Designing a minibinder against a Cenarchaeum resolvase

The target is a resolvase from an unclassified Cenarchaeum.

Target sequence: MMSSEQKVKSARLRRRRGYNWEDLLVKRFNCMDGWRAFRLGSPSVALPDVLAVNNDQRSVLVIEAKSGANTSLMVPATQITRCRDWCDILGVYENRQVILAFKFLSKKRIGTDKYQSRTLHEYYKIWDPAVEPKDCVCLYDGHTYTLTNKVRIDMPLKDYAFN

Starting binder: MDSYNKVLKMFEILTKNKKIFIKFNDYISKKKFDDIPKEFIKNYKKFSLDDAISLIEFMLEFLADKLSPEAKKELEEFKNKLKKRR

Structure prediction before any mutation:
């Protein structure tokens, strides 16, 4: 039985955790040689979360970031579509990828304000450009599947390799 | 400026002008590409002359296959007007 005040506090914490993951991604890319990254989105804005560009590698990554204390994390199809739409206008880049960046926090939610320790897992999944965007779920172990009419369809995505 | 640096410049400019960036993103999502130059022309004074010209050059290169001939012509004419003010 969560009060209205508790629901507001939980929503604020979830938003702050999302900001931290996006900012960390931008910082990580900006610390790597040849990369320039931009934080585009914010909680109320329908922009992709992060854009990272490496002109030496002729690469652009359009990134959706999800983090949380759950056993699974989901990127809605609409969020994958908006990343693909940006990739489509950046055709000068030979390597254009939509990345789904999943961060499973080291504390797993087991109840209202109750957490259990777990190993922090981070995954960078490459959305398959041959597949029309669908809701995509990543499990804590890194397995991915899509949802169609509540039917789970396995779709193991390749991991992005940082260079 | 080469094509890759035009992308970096565009994102540097647009991240400083989020209101316009959000509208561009919405038009990209809705496939209303001809509305992007129209929105820019309504708001060009929010940018320096150099930044405005840089954004036009980005649109003409990266949206070329999505803009109508009429929108491209309008954008080229507007670029020429801005260059005369430099």
């Amino acid at each position: 039985m969560m009060s209205s005040e508790q629901k507001v506090k939980s929503a604020r914490l979830r938003r702050r955790r999302g900001y931290n993951w996006e900012d960390l991604l931008v910082k990580r890319f900006n610390c790597m040689d040849g990369w320039r990254a931009f934080r585009l989105g914010s909680p109320s804005v329908a922009l992709p979360d992060v854009l990272a560009v490496n002109n030496d590698q002729r690469s652009v990554l359009v990134i959706e970031a999800k983090s949380g204390a759950n056993t699974s994390l989901m990127v809605p199809a609409t969020q994958i579509t908006r990343c693909r739409d940006w990739c489509d206008i950046l055709g000068v880049y030979e390597n254009r990828q939509v990345i789904l960046a999943f961060k499973f926090l080291s504390k797993k939610r087991i109840g209202t304000d109750k957490y259990q320790s777990r190993t922090l897992h981070e995954y960078y999944k490459i959305w398959d450009p041959a597949v029309e965007p669908k809701d995509c779920v990543c499990l804590y172990d890194g397995h991915t599947y899509t949802l169609t009419n509540k039917v789970r369809i396995d779709m193991p995505l390749k991991d992005y390799a940082f260079n | 400026m080469d094509s890759y640096n035009k992308v970096l410049k565009m994102f540097e400019i647009l991240t400083k002008n989020k209101k316009i960036f959000i509208k561009f993103n919405d038009y990209i999502s809705k496939k209303k590409f001809d509305d992007i130059p129209k929105e820019f022309i309504k708001n060009y004074k929010k940018f320096s002359l150099d930044d405005a010209i840089s954004l036009i050059e980005f649109m003409l290169e990266f949206l070329a296959d999505k803009l109508s001939p009429e929108a491209k012509k309008e954008l080229e004419e507007f670029k020429n007007k801005l260059k005369k003010r430099r």

Every structure and outcome here is a computational prediction, not a laboratory measurement.

1. The first variant puts Glu12Val and Leu63His into the starting binder, our initial parent sequence. Glu12 forms a salt bridge with target Arg36 and touches Phe38, while Leu63 rests on target Ile89. Predicted binding is much weaker, and no reliable bound structure emerges. Losing the charge pair or making a hydrophobic contact polar could each be responsible.

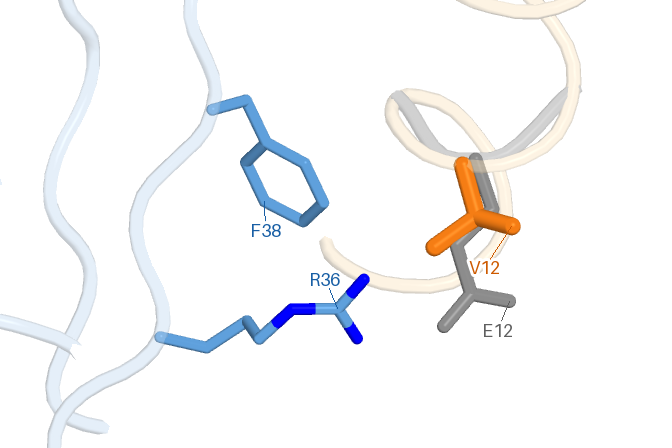
Glu12Val beside target Arg36 and Phe38, with the old side chain gray, the new one orange and target residues blue. Throughout, dashed lines are the polar contacts of just the one model drawn; the text follows the consensus of the predictions, so the two can differ.

2. Next come Val7Ala and Ile22Tyr. Val7 touches target Leu90 and Tyr93, and Ile22 lies against target Val45 and Leu47. The pair is predicted to destabilize the complex greatly. Ala7 no longer reaches Leu90, and Tyr22 trades Val45 for a hydrogen bond to target Ser42, which probably cannot repay the lost hydrophobic packing.

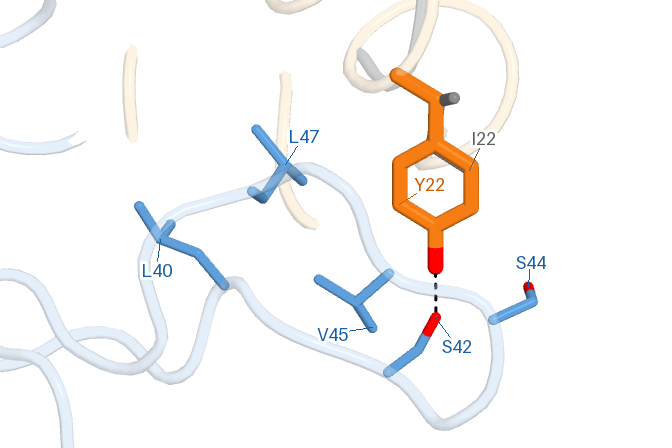
Ile22Tyr near target Ser42, Val45 and Leu47.

3. Lys18Glu changes a residue hydrogen-bonded to the backbone of target Leu40, and Phe62Gln changes one touching target Val92. Predicted binding is stronger, so this becomes the parent sequence. Glu18 hydrogen-bonds to both the backbone and side chain of target Ser42 and touches Val45, while Gln62 keeps the Val92 contact. A carboxylate plausibly suits this loop's hydrogen-bond donors, though either mutation could supply the gain.

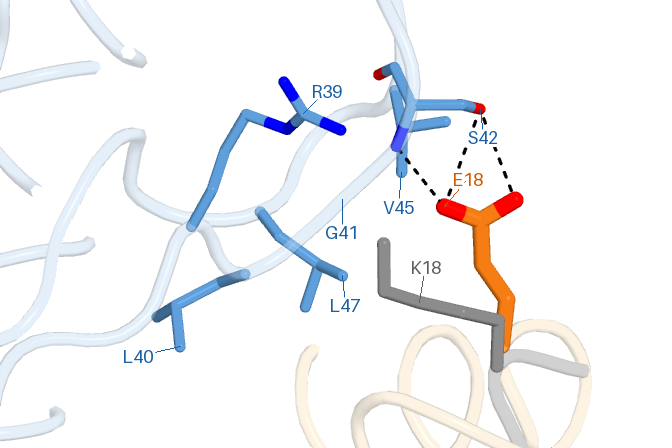
Lys18Glu near target Leu40, Ser42 and Val45.

4. Glu18Asp shortens that Ser42 partner. It comes with Asn25Pro, where the asparagine hydrogen-bonds to target Trp86 and the Ala46 backbone and touches Leu47. Predicted affinity is far lower. Asp18 has no lasting target contact, Pro25 makes neither hydrogen bond, and binder Phe21 loses its packing. Aspartate may be too short, and proline may distort the second helix.

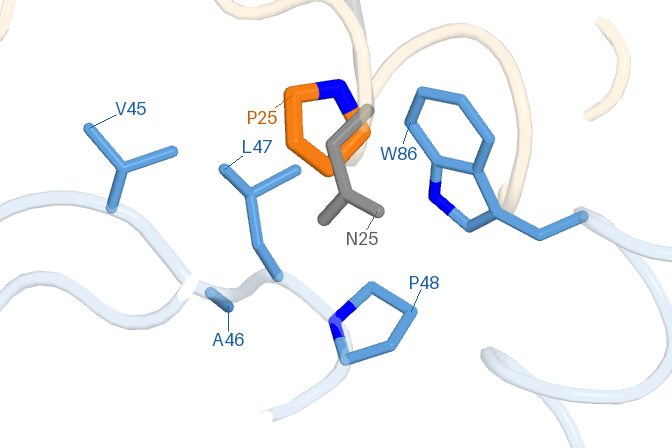
Asn25Pro near target Ala46, Leu47 and Trp86.

5. This variant combines Met10Leu, at a residue that only grazes target Trp86, with Asn25Phe, at the hydrogen-bonding partner of Ala46 and Trp86. It is predicted to weaken binding sharply, and the binder cannot be placed with confidence. Phenylalanine's bulk and lack of polar side-chain atoms are plausible causes, but Leu10 is not cleared.

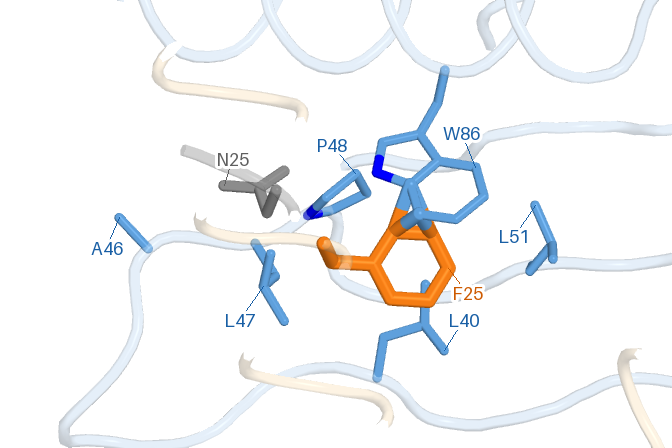
Asn25Phe among target Ala46, Leu47 and Trp86.

6. Thr15 sits on target Phe38 and Leu40, and Gln62 on target Val92. With Thr15Glu and Gln62Met, predicted binding is much weaker. Met62 still touches Val92, but Glu15 only brushes target Phe38 and Arg39. A charged side chain probably fits poorly on this hydrophobic patch.

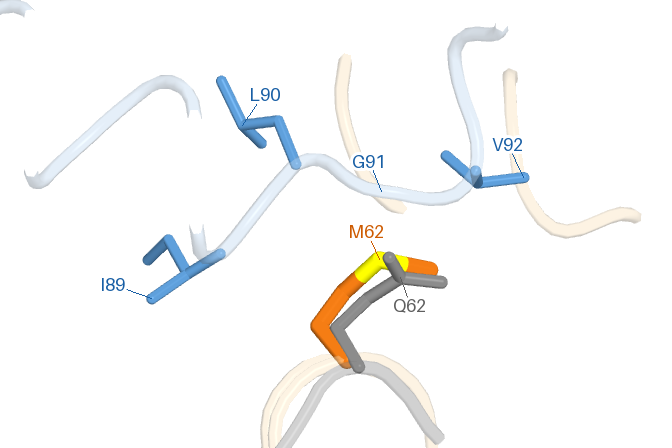
Gln62Met beside target Ile89 and Val92.

7. Tyr4Leu replaces a ring lying against target Asn55, Arg58, Val92 and Tyr93, while Thr15Tyr enlarges the residue over target Phe38 and Leu40. Predicted affinity is lower. Leu4 keeps all four neighbors, and Tyr15 leaves Leu40 to hydrogen-bond with the target Arg39 backbone. The binder shifts, and its Phe11 loses target Leu40 and Trp86, suggesting that the larger residue pushes it out of place.

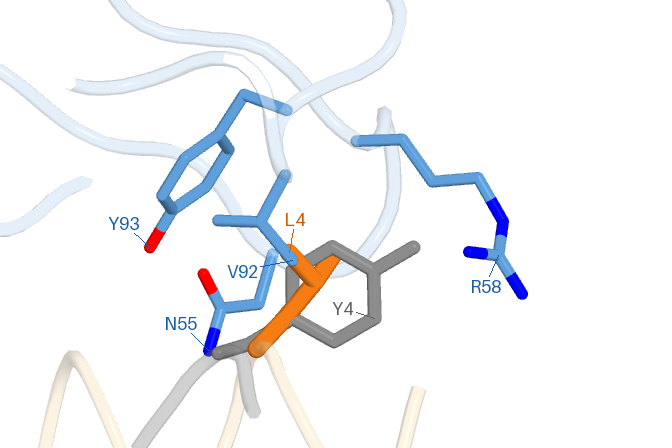
Tyr4Leu among target Asn55, Arg58, Val92 and Tyr93.

8. Tyr4Phe removes the hydroxyl from the same ring, and Leu63Phe alters the contact with target Ile89. Together they are predicted to destabilize the complex substantially. Both phenylalanines keep the old partners, so the contacts do not explain the drop.

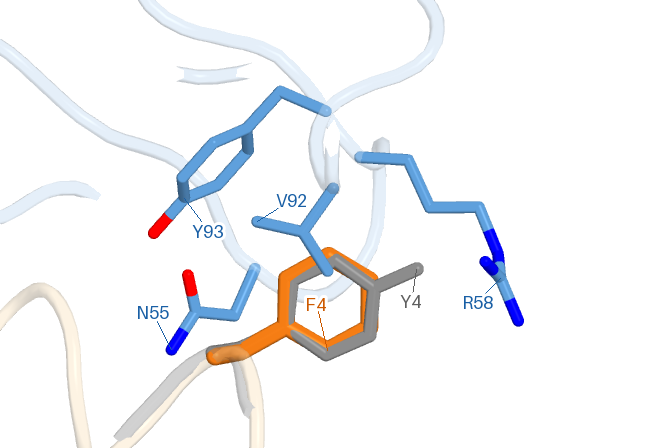
Tyr4Phe among target Asn55, Arg58, Val92 and Tyr93.

9. Leu8 touches target Arg36, Phe38 and Val53, whereas Asp26 has no persistent target contact. Leu8Ile with Asp26Glu is predicted to strengthen binding, and both join the parent sequence. Ile8 keeps Arg36 and Val53 but gives up Phe38, and Glu26 still makes no lasting contact. Isoleucine may fit the target strands better, or glutamate may favor the helix, but the contacts reveal no clear cause.

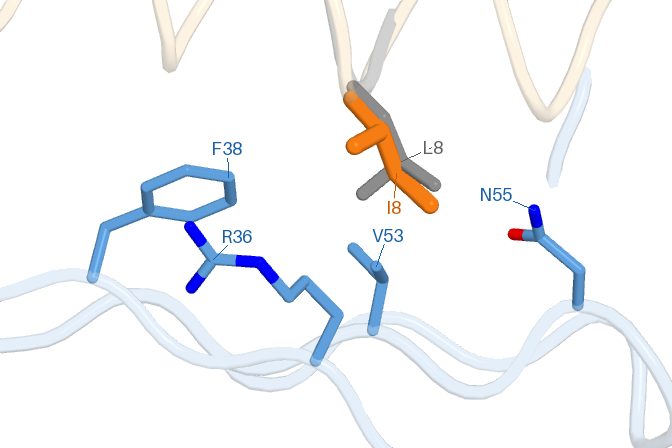
Leu8Ile near target Arg36, Phe38 and Val53.

10. Tyr4Leu, at the site beside target Asn55 and Arg58, is now paired with Asn25Ser, at the link to target Ala46 and Trp86. Predicted binding is weaker. Leu4 loses Arg58 but makes backbone hydrogen bonds with target Asn55 and Tyr93. Ser25 keeps both hydrogen bonds, yet binder Val7, Thr15 and Glu18 each lose a contact. The shorter serine may make the binder sit differently.

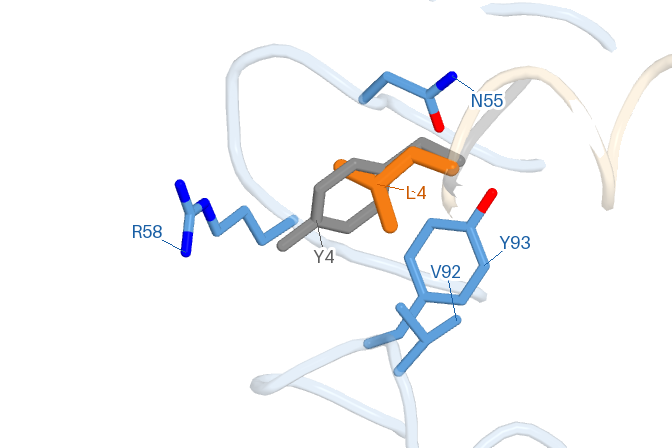
Tyr4Leu near target Asn55, Arg58 and Tyr93.

11. Here the same Tyr4Leu accompanies Asp2Ser, at a residue with no regular target partner. Predicted affinity is essentially unchanged, and the parent sequence stays. Leu4 makes the same contacts as in variant 10, and Ser2 makes no lasting ones. Leucine therefore seems tolerated, which points toward Thr15Tyr and Asn25Ser as the liabilities in variants 7 and 10.

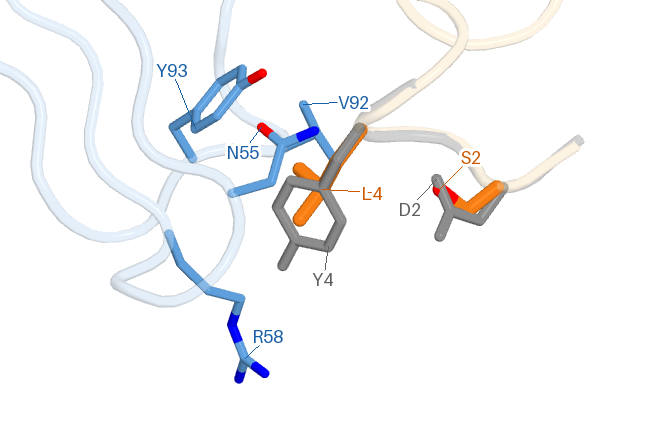
Tyr4Leu and Asp2Ser, with target Asn55, Arg58, Val92 and Tyr93.

12. Ile22Val trims the residue on target Val45 and Leu47, and Asn25Ser again shortens the partner of target Ala46 and Trp86. The combination is predicted to weaken binding. Val22 loses Val45, and although Ser25 holds its hydrogen bonds, the same losses appear at binder Val7, Thr15 and Glu18 as in variant 10. That repetition casts further suspicion on serine.

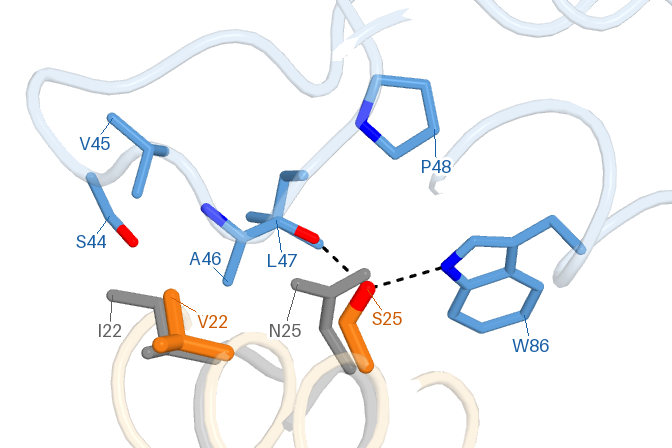
Asn25Ser and Ile22Val near target Val45, Ala46, Leu47 and Trp86.

13. Val7Met lengthens the residue against target Leu90 and Tyr93, and Thr15Leu enlarges the one on target Phe38 and Leu40. Predicted affinity is far lower, with no trustworthy binding arrangement. One or both sites may lack room for a longer side chain.

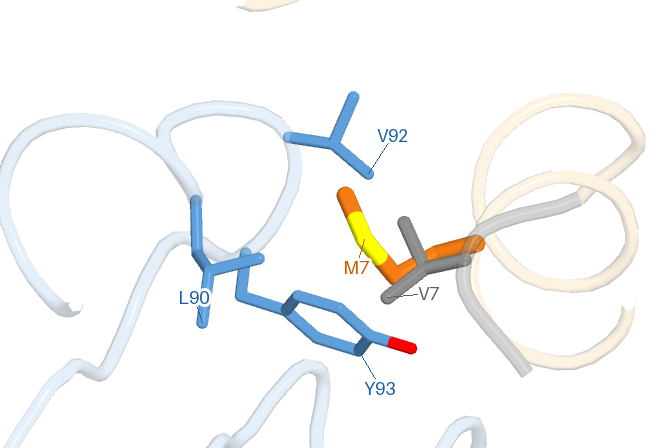
Val7Met beside target Leu90 and Tyr93.

14. Val7Ile adds one carbon beside target Leu90 and Tyr93, while Ile8Leu restores the starting residue where isoleucine touches target Arg36 and Val53. Predicted binding is much weaker. Ile7 loses Leu90, Leu8 exchanges Val53 for Phe38, and binder Thr15 loses its packing. The first helix appears sensitive to small changes in shape.

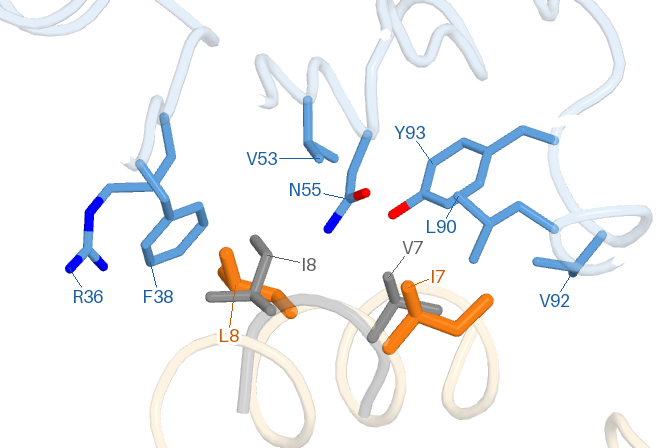
Ile8Leu and Val7Ile near target Arg36, Phe38, Val53, Leu90 and Tyr93.

15. Phe11 nestles among target Phe38, Leu40, Leu51, Trp86 and Leu90, and Phe21 covers target Leu40, Leu47 and Trp86. Phe11Tyr with Phe21Ala is predicted to destabilize the complex severely. Tyr11 retains its neighbors, but Ala21 only skims Leu47, and binder Lys31 loses its salt bridge to target Asp85. Removing one ring likely leaves a gap, and burying a hydroxyl on the other may add a penalty.

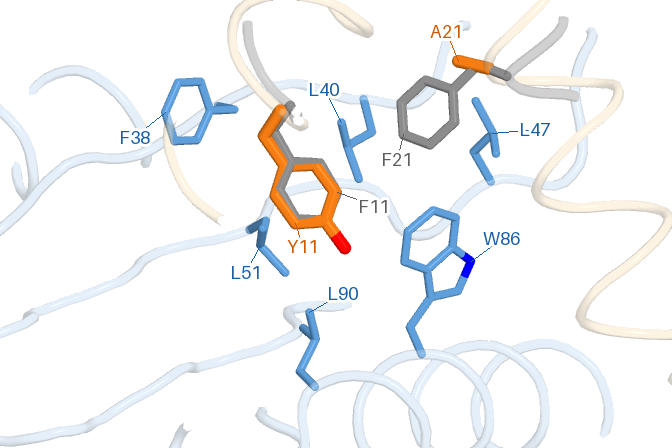
Phe11Tyr and Phe21Ala among target Phe38, Leu40, Leu47, Leu51, Trp86 and Leu90.

16. Tyr4Lys and Asn25Arg put positive charges where tyrosine touches target Arg58 and its neighbors and asparagine bonds to target Ala46 and Trp86. Predicted affinity is much lower. Lys4 stays beside Arg58, where it may be repelled. Arg25 swaps both hydrogen bonds for one to the target Leu40 backbone and is probably too long for the original arrangement.

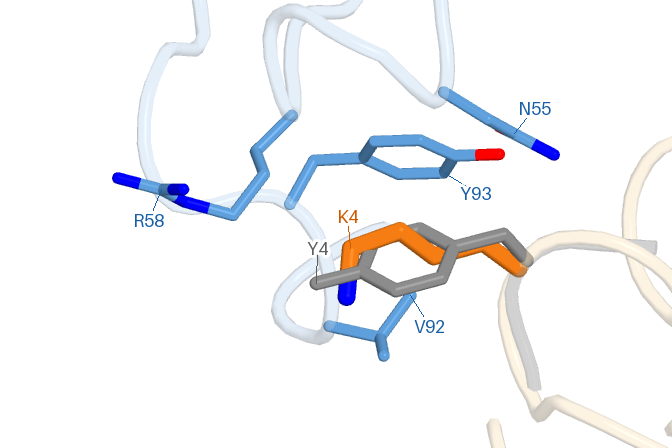
Tyr4Lys among target Asn55, Arg58, Val92 and Tyr93.

17. Ile28 lies against target Asp85, Trp86 and Ile89, and Gln62 against target Val92. Ile28Phe with the reversion Gln62Phe is predicted to weaken binding greatly. Both rings keep those partners, but binder Phe11, Thr15 and Glu18 each lose a contact, suggesting that the added bulk disturbs the fit elsewhere.

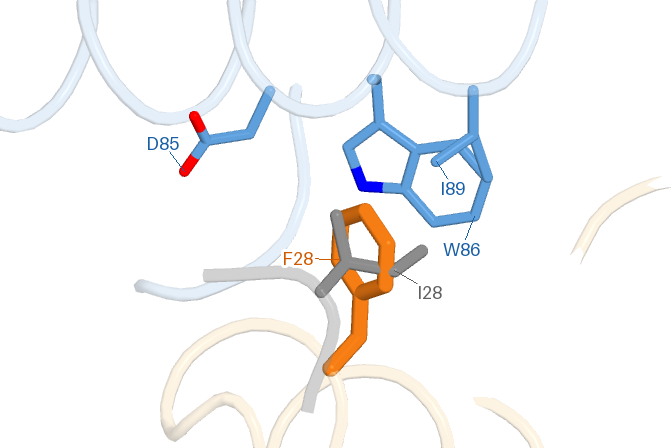
Ile28Phe against target Asp85, Trp86 and Ile89.

18. Tyr4Phe, at the ring beside target Asn55 and Arg58, comes with Leu63Ile, at the contact with target Ile89. Predicted binding is weaker. Phe4 keeps its neighbors, while Ile63 no longer holds Ile89 and binder Val7 loses target Leu90. Leucine's shape may matter at position 63, although Tyr4Phe could also contribute.

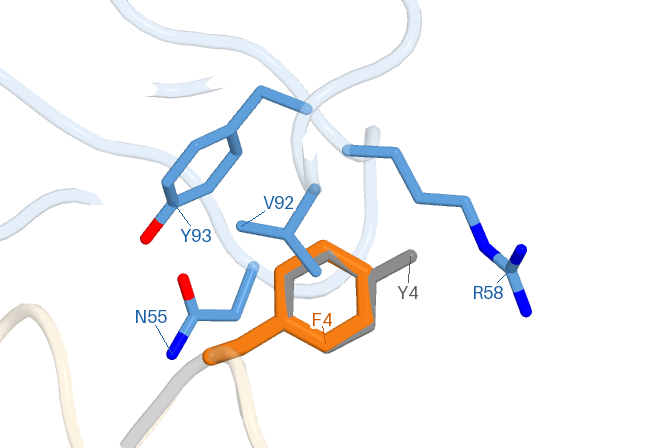
Tyr4Phe beside target Asn55, Arg58, Val92 and Tyr93.

The best design is variant 9, carrying Leu8Ile, Lys18Glu, Asp26Glu and Phe62Gln. Its predicted binding is much stronger than the starting binder's, and its interface is modelled with confidence.

Final binder: MDSYNKVIKMFEILTKNEKIFIKFNEYISKKKFDDIPKEFIKNYKKFSLDDAISLIEFMLEQLADKLSPEAKKELEEFKNKLKKRR

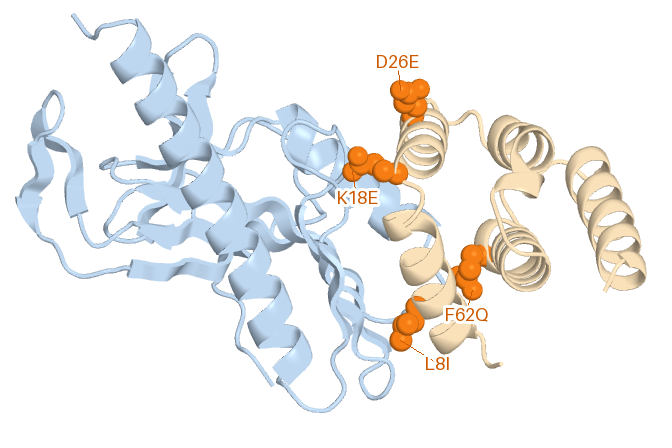
The final complex, with the target pale blue, the binder pale orange and side chains that differ from the start as orange spheres.

Because mutations came in pairs, preferences at single positions are inferences. The predictions favor phenylalanines at binder positions 11 and 21, covering the target's hydrophobic surface around Leu40 and Trp86. Around them, they favor closely fitted side chains: Val7 on target Leu90 and Tyr93, Ile8 on Val53, Thr15 on Phe38 and Leu40, Ile22 on Val45 and Leu47, and Ile28 and Leu63 on Ile89.

The favored polar contacts are binder Glu18 with target Ser42, Asn25 with Ala46 and Trp86, and Lys31 with Asp85. Position 4 appears to accept tyrosine or leucine, and the favored design has glutamine at 62. The predictions argue against extra bulk at 7, 15, 22 or 28, shortening 7, 18 or 21, placing lysine at 4 or glutamate at 15, and replacing Asn25 or Leu63.